# A minibinder at the loops of a TNase-like domain

An aspartate sits in a surface loop of the target, with other acidic side chains and several rings nearby. The target is a TNase-like domain-containing protein from the Patescibacteria group, and its partner is a helical minibinder of 77 residues. Every structure and every effect on binding described here comes from computation, with no experiment behind it.

Target sequence: MGDFSQGIYSVSKTPTPLTPISTSTPPRVESLIVTRVVDGDTIVVLINGVSEKVRLIGVDTPETVDPRKAVQCFGKEASMFAEDLLLNNAVRLEADASQDNRDKYGRLLRYVFLENGSTNNMLINKEIISEGYGHEYTYRIPYKYQNDFKNAEQIAREAQKGLWANEACGFNNMK

Starting binder: MTDDERDYLDKRIHFILQAYAEEEGLDENEFLMSEEYEKLFEELMENPEIVRKVLREYPIGSGYYEAYKEIIKELSQ

That aspartate is target Asp60. The binder's first helix runs past it, reaching target Tyr105 and Tyr137, while the second helix and a later loop meet other parts of the site. Each variant is made from the running best and compared with it.

## The acidic patch and its surroundings

Changing binder Arg12 to Lys makes the design less likely to bind, by the model. Arg12, on the first helix, forms a salt bridge with target Asp60, whereas the lysine variant cannot be placed reliably. The charge is unchanged, so arginine's reach or hydrogen-bonding geometry may matter. Arg12 stays.

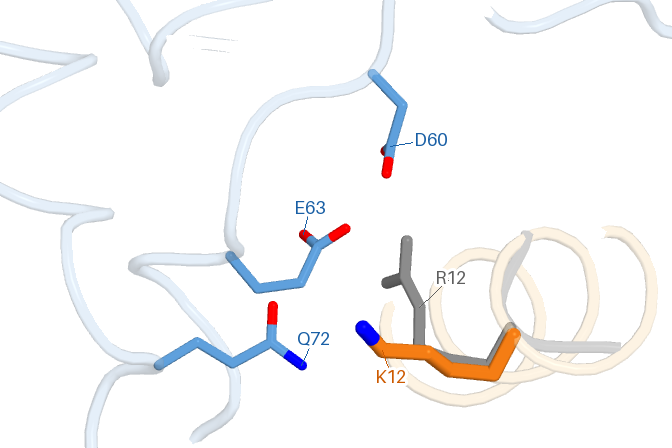
Binder Arg12 to Lys near target Asp60, Glu63 and Gln72, with the old side chain gray, the new one orange and target residues blue. These views use one predicted model apiece and draw its polar contacts as dashes; the description keeps to bonds found in a majority of the models.

With binder Lys11 to Arg and Arg56 to Lys together, the model finds binding more likely, and both are carried forward. Arg11 keeps the lysine's salt bridges to target Asp41, Asp60 and Glu63, despite lying near target Arg55 and Arg107. On the fourth helix, Lys56 gives up the old contact with target Arg68. A broad guanidinium group plausibly suits the clustered carboxylates, but neither substitution is tested alone.

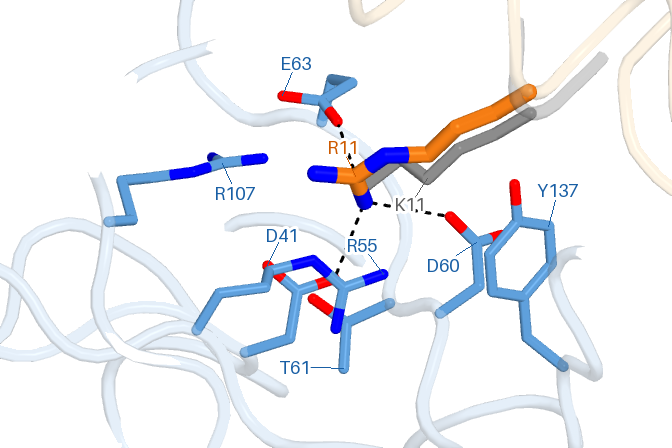
Binder Lys11 to Arg among target Asp41, Arg55, Asp60, Glu63 and Arg107.

Binder Tyr8 to Leu with His14 to Trp gives a design predicted to be less likely to bind. Tyr8 rests against target Glu63 and Lys69, while leucine only grazes target Asp66. Trp14 keeps the histidine's contact with target Tyr137 and adds Thr138 and Tyr139, but the binder shifts and its Phe15 leaves Tyr137. Either substitution could be responsible, and neither is kept.

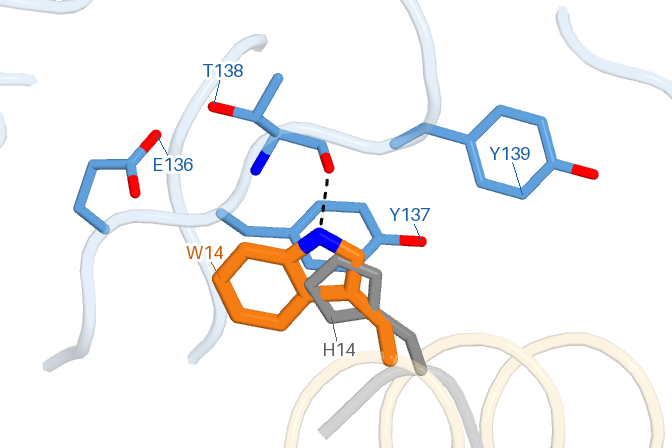
Binder His14 to Trp beside target Tyr137, Thr138 and Tyr139.

Pairing binder Arg6 to Asp with Ile60 to Tyr makes binding more likely in the model, and this becomes the running best. Position 6 touches target Tyr105 with either residue. In the binder's loop, Ile60 only brushes target Gln72 and Phe171, whereas tyrosine lies against target Thr61, Pro62, His135 and Leu163 and hydrogen-bonds to the side chain and backbone of target Asp60. It seems to fill a pocket that isoleucine leaves open.

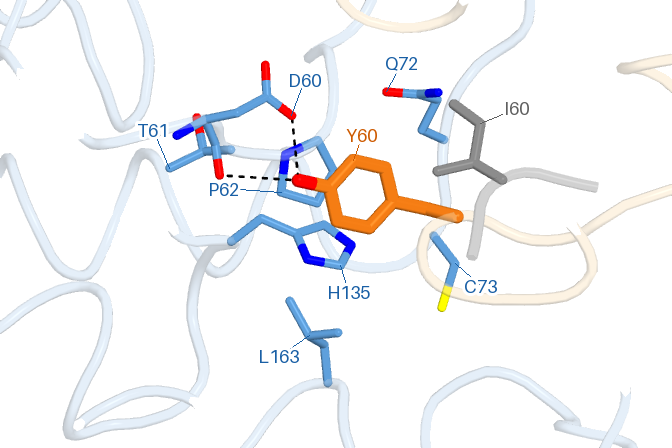
Binder Ile60 to Tyr with target Asp60, Thr61, Pro62, His135 and Leu163.

Binder Arg11 to Asp is computed to be far less likely to bind, so the arginine remains. Aspartate hydrogen-bonds to target Tyr137, but it loses the salt bridges and puts a negative charge beside target Asp60. Exchanging attraction for repulsion is the probable cause.

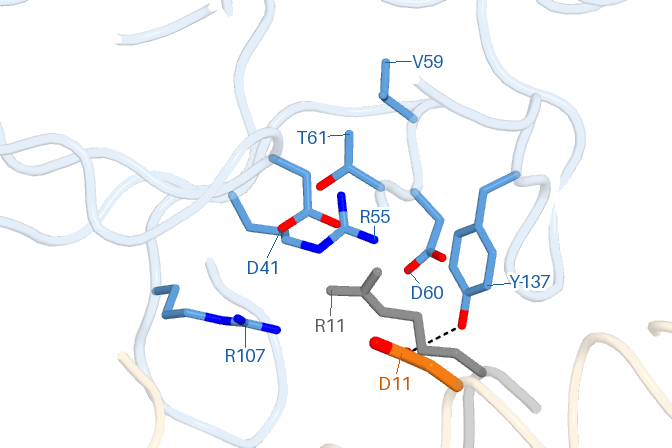
Binder Arg11 to Asp among target Asp41, Arg55, Asp60 and Tyr137.

## The rim and the pocket by target Pro62

Taken together, binder Glu5 to Tyr and Ser34 to Trp lower the predicted likelihood of binding and are dropped. Tyr5 skims target Arg68 as the glutamate does, and Trp34, in a loop, loses the serine's faint contact with target Arg140. Binder Leu32 also lets go of target Thr138 and Arg140. The added bulk may disturb nearby packing while finding no partner of its own.

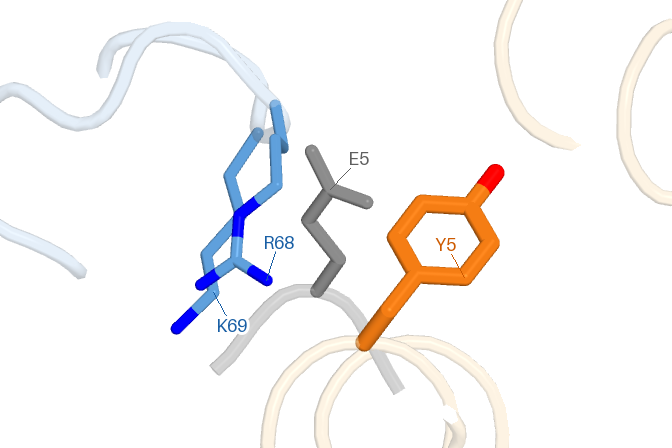
Binder Glu5 to Tyr near target Arg68 and Lys69.

Returning binder Asp6 to Arg yields a new running best, more likely to bind by the model. The contacts do not explain this: aspartate lies against target Tyr105, while arginine scarcely reaches it or Lys104. The design now differs from the earlier Arg11 and Lys56 variant only by Tyr60, which isolates that tyrosine as a predicted gain.

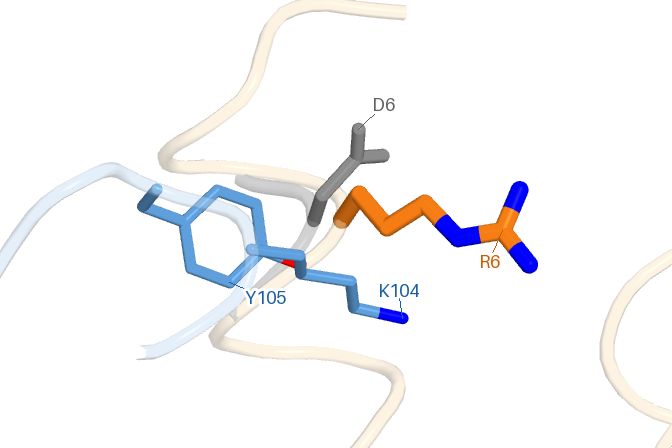
Binder Asp6 to Arg beside target Lys104 and Tyr105.

Combining binder Arg6 to Asp with Tyr60 to Asp leaves the design far less likely to bind, according to the model. Asp6 settles against target Tyr105 and makes a backbone hydrogen bond to it, but position 60 trades its whole network for a contact with target Cys169. Asp6 alone carries a smaller penalty, so emptying the pocket probably adds to the loss. Neither is retained.

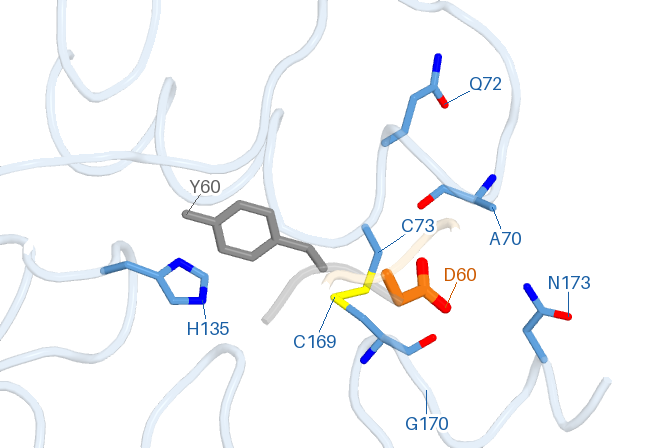
Binder Tyr60 to Asp with target Gln72, His135 and Cys169.

The model rates binder Tyr8 to Val as less likely to bind. Valine still touches target Glu63 but misses Lys69, and binder Tyr60 loses contact with target Gln72. As with leucine earlier, a smaller side chain seems unable to span this target loop, and Tyr8 stays.

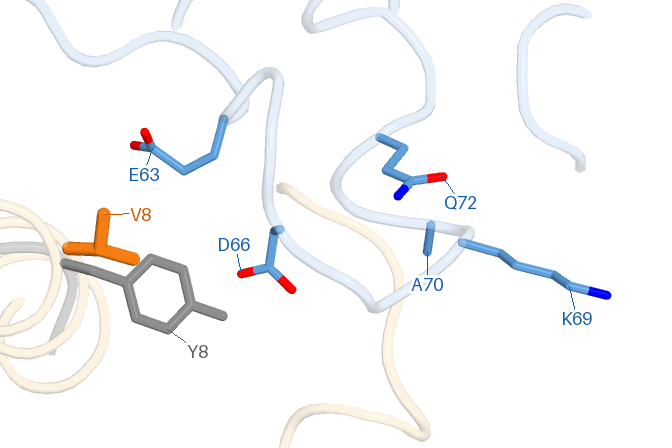
Binder Tyr8 to Val near target Glu63, Lys69 and Gln72.

After binder Ser62 to Glu, predicted binding is about as likely as before. Serine sits against target Phe171 and glutamate makes only glancing contact, which suggests that little depends on this loop contact. The running best is unchanged.

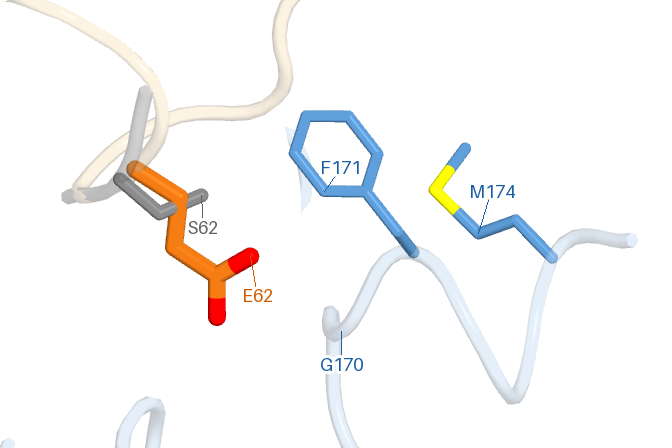
Binder Ser62 to Glu beside target Gly170, Phe171 and Met174.

## The basic flanks and the central surface

Binder Asp7 to Thr makes modelled binding far less likely and is set aside. Threonine preserves the packing and backbone hydrogen bond with target Tyr105 and even adds a hydrogen bond. However, the salt bridge to target Arg107 disappears, as does the one from binder Arg12 to target Asp60. A neutral hydroxyl apparently cannot replace the charge.

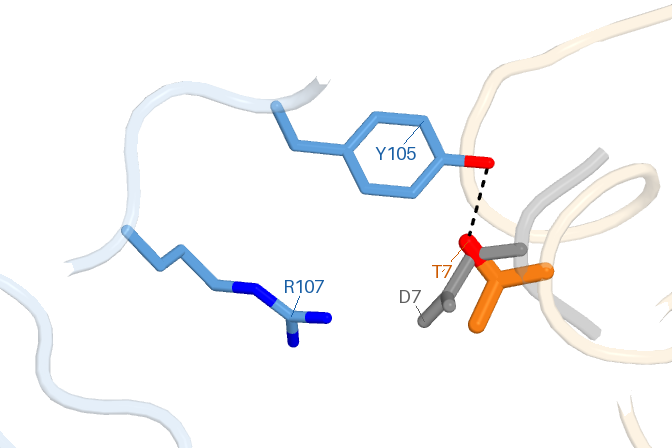
Binder Asp7 to Thr with target Tyr105 and Arg107.

With binder Tyr60 to Asn, the design is less likely to bind, by the model. Asparagine hydrogen-bonds to the backbone of target Cys169, giving up the ring's packing and its bonds to target Asp60. It is probably too short to fill the pocket, and the tyrosine is kept.

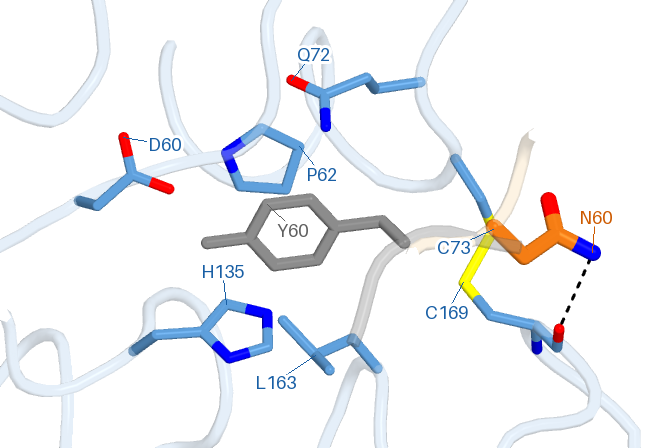
Binder Tyr60 to Asn among target Asp60, Pro62, His135 and Cys169.

For binder Glu28 to Tyr, binding is predicted to be far less likely. On the second helix, Glu28 forms a salt bridge with target Lys150, while tyrosine hardly meets that lysine or Thr138. The charge pair seems well worth the glutamate's closeness to target Glu136, and Glu28 remains.

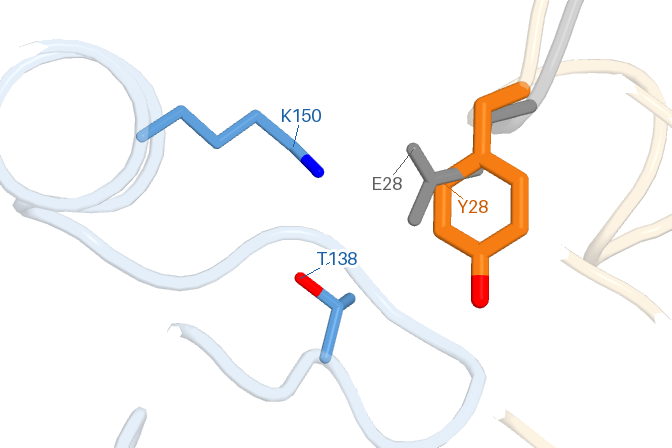
Binder Glu28 to Tyr near target Thr138 and Lys150.

Changing binder Phe15 to Ile reduces the computed likelihood of binding. Isoleucine keeps the contacts with target Asp60 and Tyr137 but loses His135, although binder His14 picks up target Thr138. A flat ring likely covers this surface better than a branched chain, so Phe15 stays.

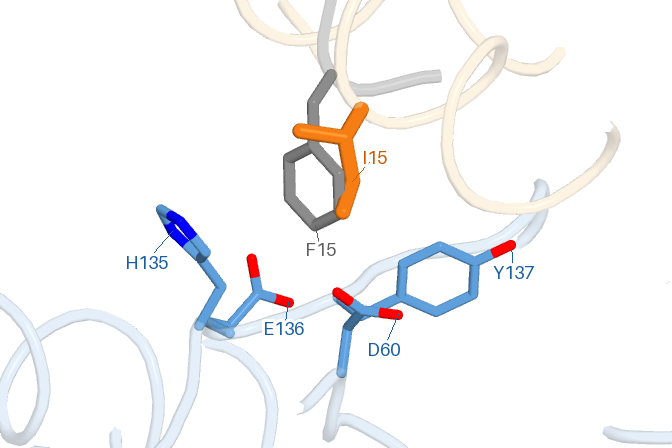
Binder Phe15 to Ile with target Asp60, His135 and Tyr137.

The variant with binder Asp7 to Pro is far less likely to bind in the model and is not kept. Proline touches target Tyr105 but loses the backbone hydrogen bond and the salt bridge to target Arg107. The binder shifts, gaining contacts with target Glu136 and Arg157 while its own Asp3 and Asp10 leave the Tyr105 loop. Besides removing the charge, proline may distort the first helix.

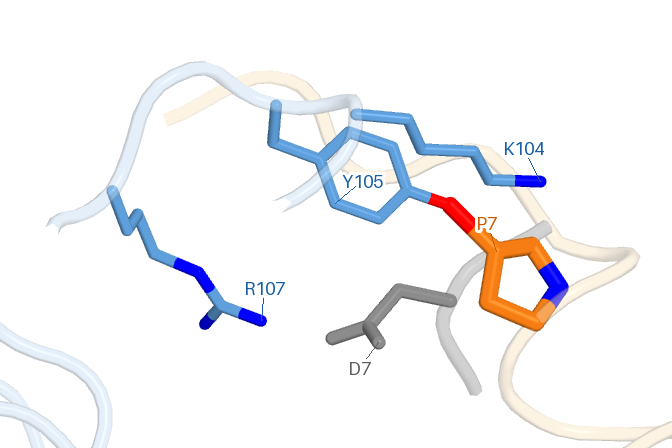
Binder Asp7 to Pro beside target Lys104, Tyr105 and Arg107.

Binder Arg11 to Asn together with Tyr60 to Gln is predicted to be far less likely to bind. No dependable complex emerges, so new contacts cannot be read. Losing both the charge at the acidic patch and the ring in the pocket is a plausible cause, though their shares cannot be separated.

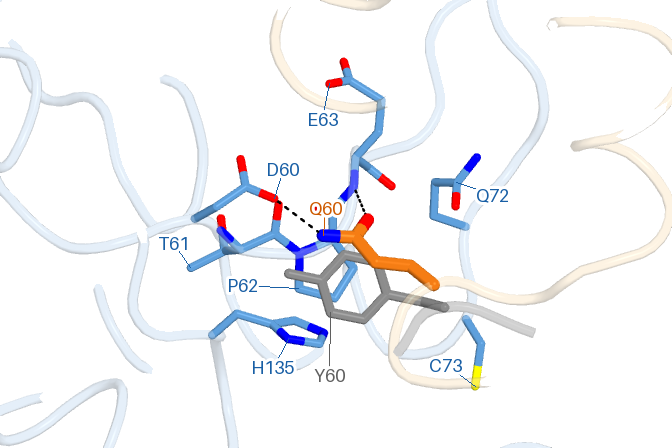
Binder Tyr60 to Gln near target Asp60, Pro62, Gln72 and His135.

## The interface as a whole

The best design overall carries Lys11 to Arg, Arg56 to Lys and Ile60 to Tyr. By the model it is far more likely to bind than the starting design, and its interface is predicted with confidence.

Final binder: MTDDERDYLDRRIHFILQAYAEEEGLDENEFLMSEEYEKLFEELMENPEIVRKVLKEYPYGSGYYEAYKEIIKELSQ

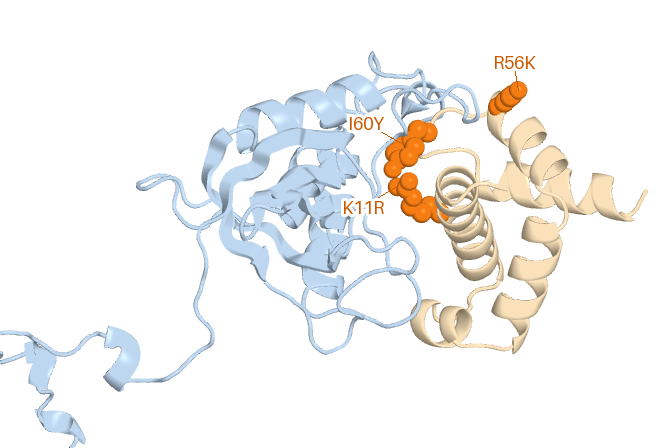
The final complex, with the target pale blue, the binder pale orange and side chains that differ from the start shown as orange spheres.

The predictions favor a binder that surrounds target Asp60. Arginines at binder positions 11 and 12 supply the countercharge, Phe15 covers the adjoining target His135 and Tyr137, and Tyr60 offers a ring for the pocket and a hydroxyl for hydrogen bonding. On the flanks, they favor acidic side chains at binder positions 7 and 28, facing target Arg107 and Lys150, and a tyrosine at position 8 spanning target Glu63 and Lys69. Arginine is preferred to aspartate at binder position 6, for unclear reasons, while position 62 tolerates glutamate.

The model disfavors negative charge at binder position 11, short polar residues at position 60, smaller aliphatic replacements for the rings at 8 and 15, and proline at 7. Its largest penalties for single substitutions come from removing the salt bridges at binder positions 7, 11 and 28, even where a new hydrogen bond forms in their place.